Side-chain swaps in a nanobody against a DUF5615 domain-containing protein

The starting design is a nanobody modelled with all three binding loops against helices of its target, a DUF5615 domain-containing protein. Every structure and binding outcome here is computed, not measured.

Target sequence: MRFLVDAQLPPALARYLSSAGHQAEHVYDIGLAAASDRIIWNYAVSNHAAIFTKDEDFVSMVGTSADAPPIVWVRVGNIGKQALLTWIEPMMARIISEIEAGEKLIEIT

Starting nanobody: QLQLVESGGGLVQAGGSMRLSCAASRNIELYELGWHRQAPGKQRELVAKIVFYYAYYADSVKGRFTISRDNTKNTVYLQMNSLKVEDTAVYYCAAFDLLDGEDYWGQGTQVTVSS

Modelled complex:
Amino acid sequence: MRFLVDAQLPPALARYLSSAGHQAEHVYDIGLAAASDRIIWNYAVSNHAAIFTKDEDFVSMVGTSADAPPIVWVRVGNIGKQALLTWIEPMMARIISEIEAGEKLIEIT
Amino acid sequence: QLQLVESGGGLVQAGGSMRLSCAASRNIELYELGWHRQAPGKQRELVAKIVFYYAYYADSVKGRFTISRDNTKNTVYLQMNSLKVEDTAVYYCAAFDLLDGEDYWGQGTQVTVSS
Repeated sequence: MRFLVDAQLPPALARYLSSAGHQAEHVYDIGLAAASDRIIWNYAVSNHAAIFTKDEDFVSMVGTSADAPPIVWVRVGNIGKQALLTWIEPMMARIISEIEAGEKLIEIT
Repeated sequence: QLQLVESGGGLVQAGGSMRLSCAASRNIELYELGWHRQAPGKQRELVAKIVFYYAYYADSVKGRFTISRDNTKNTVYLQMNSLKVEDTAVYYCAAFDLLDGEDYWGQGTQVTVSS
């Protein structure tokens, strides 16, 4: 599966996803770290990528577009990147299943 | 600095089995761990890798080799069954740090499969 990791989440998440057999990029890896949400969104649509984000702005955008990419909305507070990876890992099977079922907003808490 | 030390290589007859071990100098939970091999005159190739509980295998070893890890012993294993002469190579343990993106390599251990 293809993923794009937004700037508020660590590059380590993209490394994990790639190690787990997905095609994952962090916005830093593709020169979009300072890009607007619309630019990141358009990249994800064009590349058939789901977006990992902490940002509520993408959640708002889902409701306004029939072509929305899947949004994985990470609703965890301030935790280090180590804790984030160990927290996300057991949820990945559910996240993938929901995306494959056509869900456009996958909220994880 | 993560240090990796392989062991368990040697001579084995075709059809036999062998288990390689790789001891890491610290906790390995947040690393992608893997085994690569290099036969004489060939490029090094990925054999197997594991991150958390997700394992990947090269097509040439699927069904014959199993990668596993024991985080409490900071060790990764390669169980090699139904060995073939073409499995003869130097086997290297590798680790990729998910947190900083750095690669680490062991010194290699020779596996020789005789017919």

Numbering runs sequentially along each chain, not by an antibody scheme. In CDR1, L30 lies against target Q82 and L85, and E32 hydrogen-bonds to target S19. In CDR2, V51 covers target Y16, S19 and A20, F52 rests on target Y16, L85 and E89, and Y54 meets target A20. In CDR3, F96 leans on target R15, while L98 and L99 together span target R15, Y16, K81, Q82 and L85. Both leucines hydrogen-bond through their backbones to target R15, and L99 also to target K81.

Each mutant is made from, and compared with, the parent sequence, meaning the best nanobody so far.

What happens when F96Y adds a hydroxyl to the ring in CDR3?

Result: Predicted affinity is about the same, and the parent sequence stays. Either ring lies against target R15, and the hydroxyl finds no new partner. Nanobody Y54 loses touch with target A20, at no evident cost.

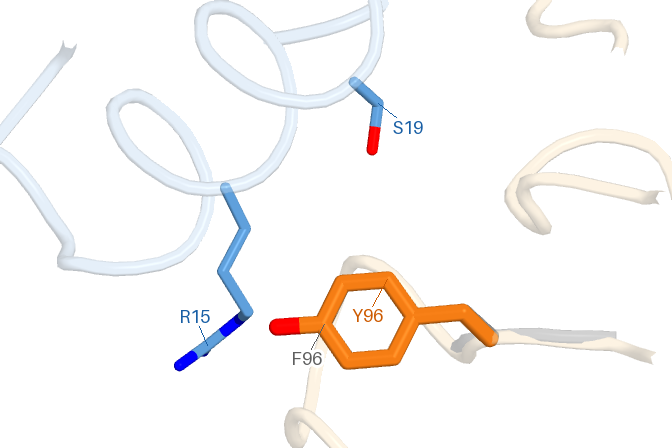
F96Y beside target R15 and S19, with the old side chain gray, the new one orange and target residues blue. The close-ups each come from a single predicted structure, whose polar contacts are dashed; the text follows the consensus of the predictions, so the two can differ.

How does F52L, trading a CDR2 ring for a branched side chain, fare?

Result: A large predicted loss. Phenylalanine bridges target Y16, L85 and E89, whereas the mutant cannot be placed reliably on the target. Leucine is also hydrophobic, so the ring's size or flatness probably matters.

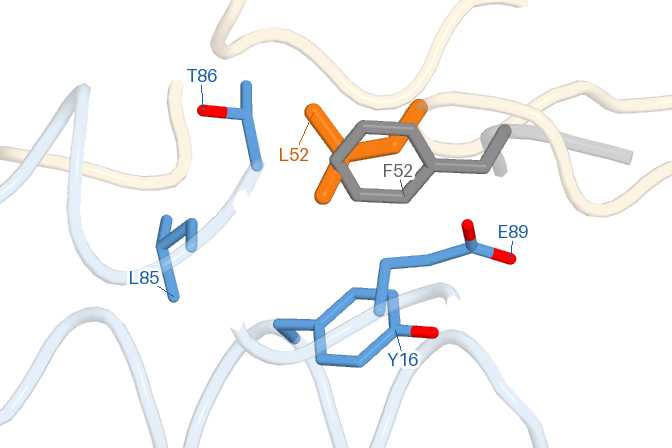
F52L with target Y16, L85, T86 and E89.

What about the opposite swap in CDR3, L99F?

Result: This is expected to reduce affinity sharply. Leucine fits against target K81 and Q82, but the mutant has no dependable bound structure. A bulkier ring may keep the loop from making its backbone hydrogen bonds.

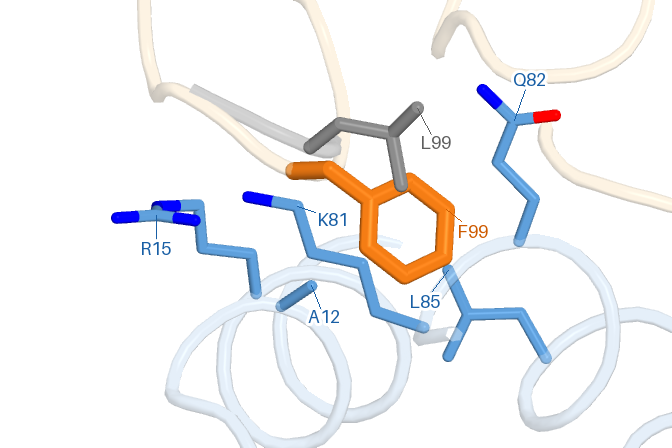
L99F laid onto the parent's pose, near target R15, K81, Q82 and L85.

What does Y54L do in CDR2?

Result: It is expected to enhance affinity, and L54 enters the parent sequence. Both side chains rest on target A20. Leucine is a reasonable partner for that small nonpolar residue, but the contacts do not explain its advantage.

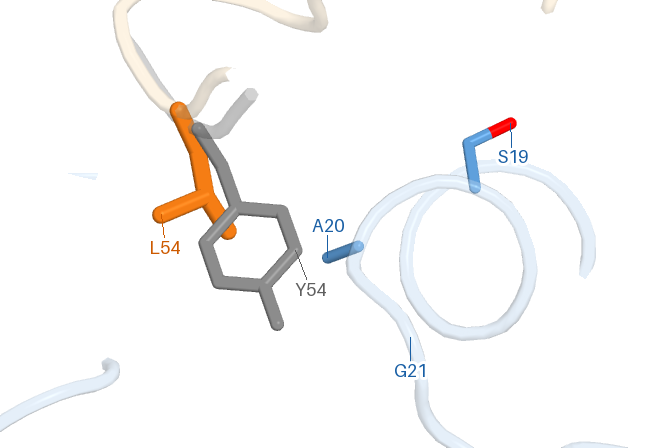
Y54L beside target S19, A20 and G21.

What if L30G and L33M in CDR1 are combined with Y56A in CDR2?

Result: The predicted loss is large. In the current parent, L30 touches target Q82, L33 has no stable partner, and Y56 lies on target A20 and hydrogen-bonds to its backbone. No convincing complex emerges for the mutant. Glycine may loosen CDR1, and alanine cannot make tyrosine's bond, but this mutant alone cannot assign the blame.

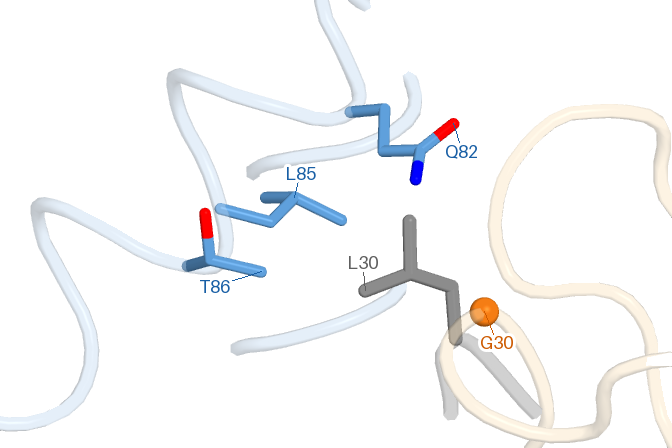
L30G laid onto the parent's pose, near target Q82, L85 and T86.

How does Y53S, which puts a small polar residue in CDR2, compare?

Result: A predicted gain, and S53 is carried forward. Tyrosine makes no lasting contact here, while serine just grazes target E89. A small hydroxyl side chain may suit that acidic neighbour, though so faint a contact is thin evidence.

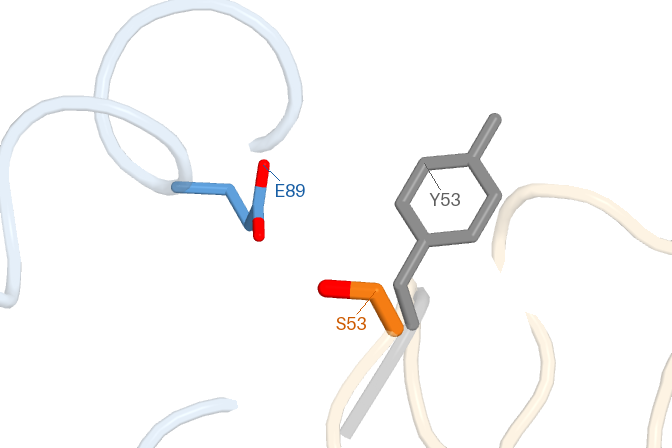
Y53S beside target E89.

What follows from F52I in CDR2?

Result: Predicted affinity falls steeply. Isoleucine still reaches target Y16, L85 and E89, but elsewhere V51 leaves target A20, L98 leaves target L85, and L99 loses its bond to target K81. New hydrogen bonds from nanobody E29 and K49 to target Q82 and S19, respectively, do not compensate. The ring seems to help seat the surrounding loops.

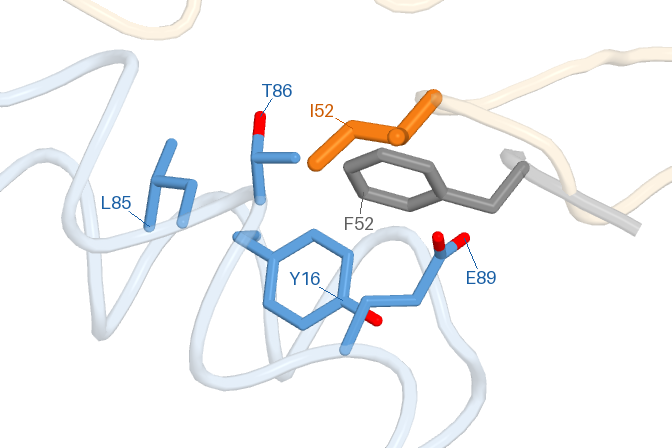
F52I with target Y16, L85, T86 and E89.

What does the CDR1 swap L33M do on its own?

Result: Essentially no predicted change, so L33 stays. Neither residue engages the target consistently. The triple mutant's loss therefore more likely comes from L30G, Y56A or the combination.

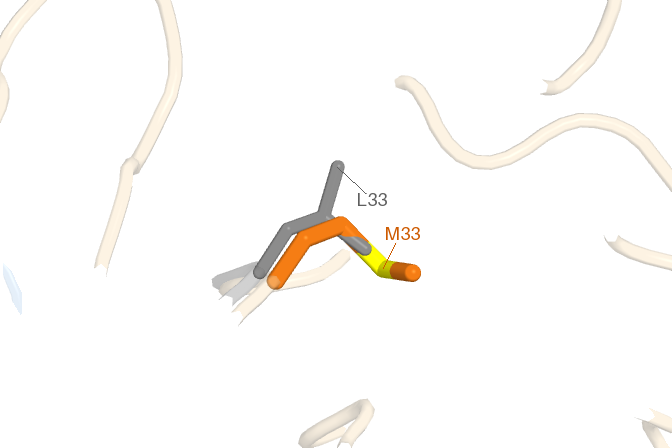
L33M, with no target residue close enough to draw.

Suppose F96A cuts the CDR3 ring down to a methyl group: what then?

Result: The swap is expected to reduce affinity. Alanine no longer reaches target R15, and nanobody L98 also stops lying against that arginine. A new bond from nanobody Y56 to the backbone of target G21 does not make up for it. Bulk at position 96 probably helps hold the arginine in place.

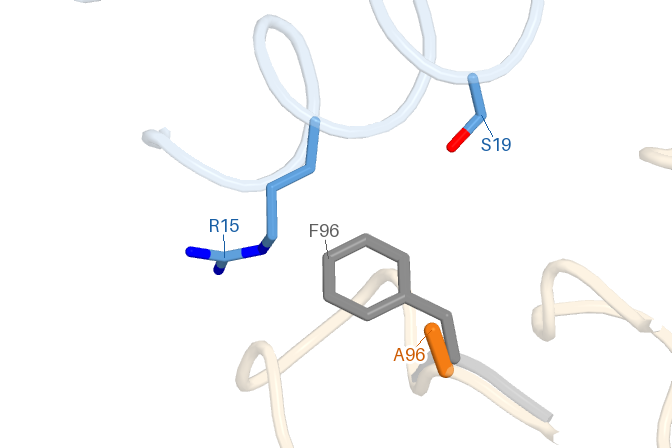
F96A near target R15 and S19.

How is a positive charge in CDR2, from L54R, received?

Result: With a predicted loss. Leucine sits against target A20, whereas arginine only brushes target A20 and H22. A long, charged side chain appears to cover this nonpolar spot less well.

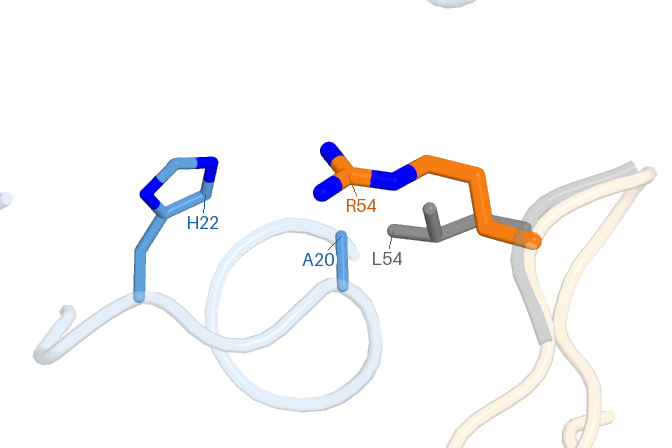
L54R beside target A20 and H22.

Where does F96L in CDR3 fall?

Result: About level in predicted affinity, and F96 remains. Leucine keeps the contact with target R15 that alanine loses, suggesting that this position needs enough bulk but not necessarily a ring.

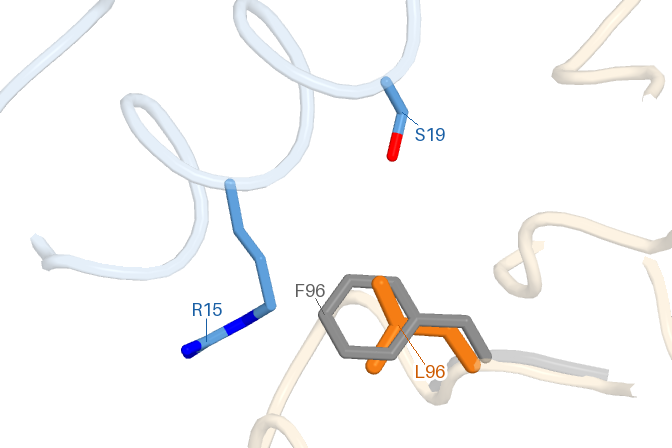
F96L near target R15 and S19.

What comes of shortening an acid in CDR1 with E32D?

Result: A loss is predicted. Aspartate still touches and hydrogen-bonds to target S19, and nanobody K49 gains a bond to that serine's backbone. The contacts do not account for the loss, though glutamate's reach may allow better geometry.

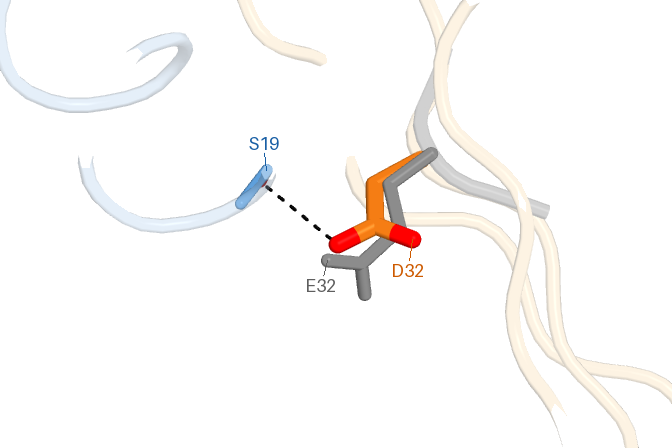
E32D beside target S19.

What happens when F52N places an amide in CDR2?

Result: This is expected to reduce affinity greatly, and the mutant's position on the target is uncertain. A small polar group is probably a poor substitute for a ring against target Y16 and L85. Like leucine and isoleucine, asparagine lacks a broad aromatic face.

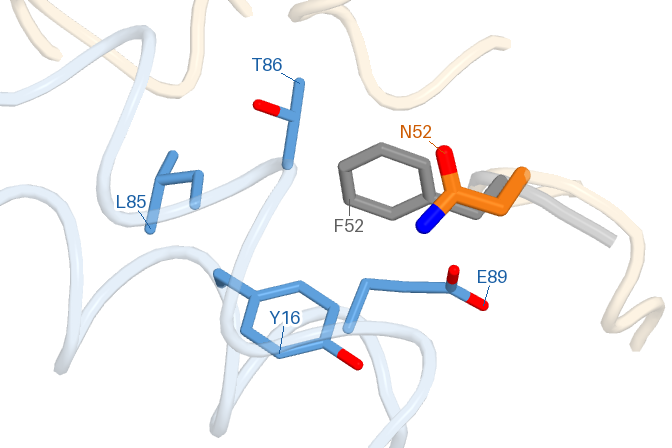
F52N laid onto the parent's pose, near target Y16, L85, T86 and E89.

And if E32H replaces the CDR1 acid with an imidazole ring?

Result: A predicted loss, although histidine retains both the contact and the hydrogen bond with target S19. As with aspartate, having the bond is not enough. Glutamate's length and flexibility may be what both substitutes lack.

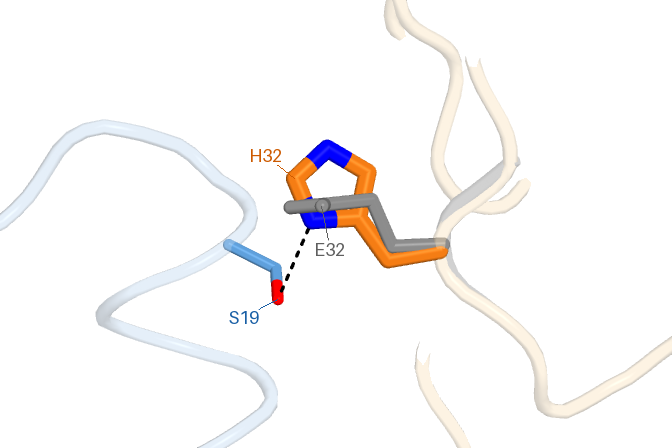
E32H beside target S19.

How does the larger ring of F96W do in CDR3?

Result: Predicted affinity holds roughly steady, and the parent sequence is unchanged. Tryptophan lies against target R15, just as phenylalanine, tyrosine and leucine do. The extra area apparently adds nothing.

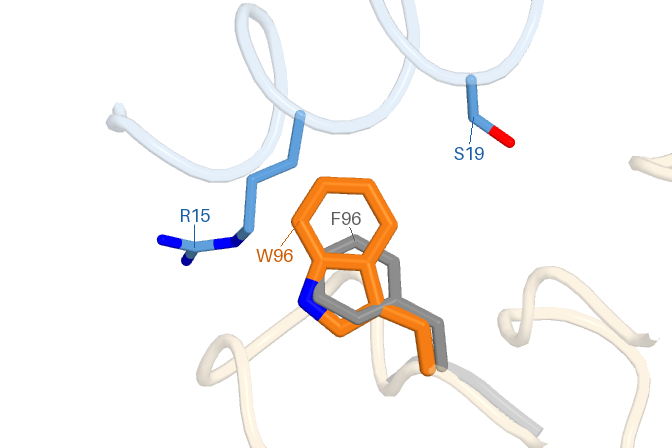
F96W near target R15 and S19.

What does G101E, adding an acid to CDR3, bring?

Result: A large predicted loss. Glycine only skims target R15, while glutamate presses against it and forms a salt bridge. However, F96 loses its contact with that arginine, and L98 and L99 lose their backbone bonds to it. The acid may draw the arginine away, or the loop may need glycine's flexibility. A new salt bridge has to be weighed against what it displaces.

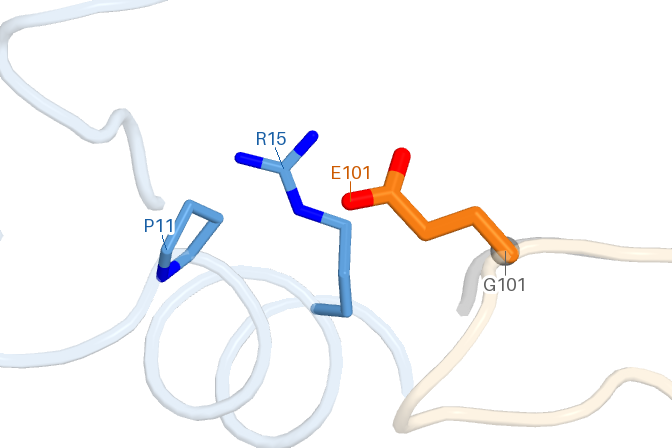
G101E with target P11 and R15.

How does L30T in CDR1 fare together with L54Y and Y56A in CDR2?

Result: The combination is expected to enhance affinity and becomes the parent sequence. T30 keeps the contact with target Q82, a plausible polar partner, and Y54 keeps the one with target A20. Position 56 has no stable contact in either this mutant or its immediate parent. Elsewhere, nanobody E29 and F52 now reach target T86, and K49 bonds to the backbone of target S19. The loops may have settled differently, but no single swap can take the credit.

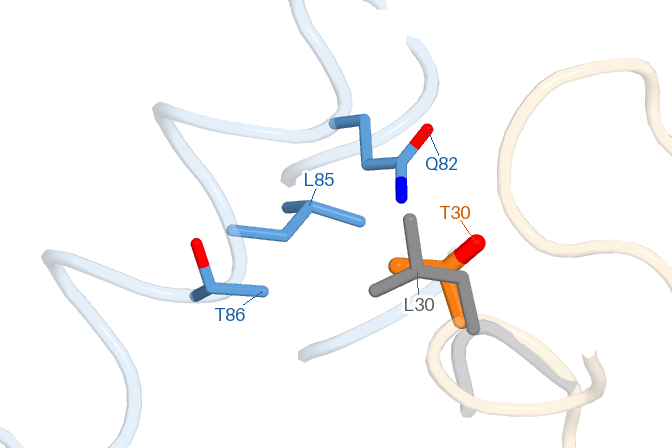
L30T near target Q82, L85 and T86.

That mutant is the best design overall, with a large predicted gain over the start. It carries L30T, Y53S and Y56A, with position 54 back to tyrosine. Its interface is modelled with confidence and includes a hydrogen bond from S53 to target E89.

Final nanobody: QLQLVESGGGLVQAGGSMRLSCAASRNIETYELGWHRQAPGKQRELVAKIVFSYAAYADSVKGRFTISRDNTKNTVYLQMNSLKVEDTAVYYCAAFDLLDGEDYWGQGTQVTVSS

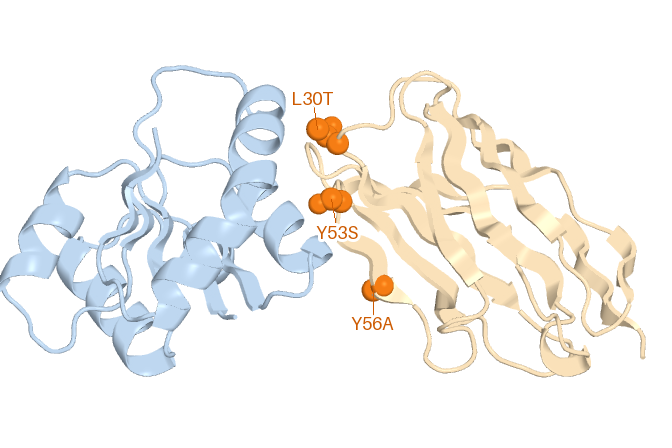
The final complex, with the target pale blue, the nanobody pale orange and side chains that differ from the start as orange spheres.

What, then, does this target want from a binder? The predictions favor phenylalanine at nanobody position 52, against target Y16 and L85, and a CDR3 in which L98 and L99 offer their backbones to target R15. They favor glycine at 101 and a sizeable side chain at 96, aromatic or leucine. Around this core, they prefer glutamate at 32 for target S19, serine over tyrosine at 53 near target E89, and leucine or tyrosine at 54 over target A20. Threonine at 30 and alanine at 56 are supported only together with tyrosine at 54.

The swaps to avoid most, by these predictions, are those that remove the ring at 52, put phenylalanine at 99 or add glutamate at 101, with glycine at 30 under suspicion. Smaller predicted losses follow alanine at 96, arginine at 54, and aspartate or histidine at 32.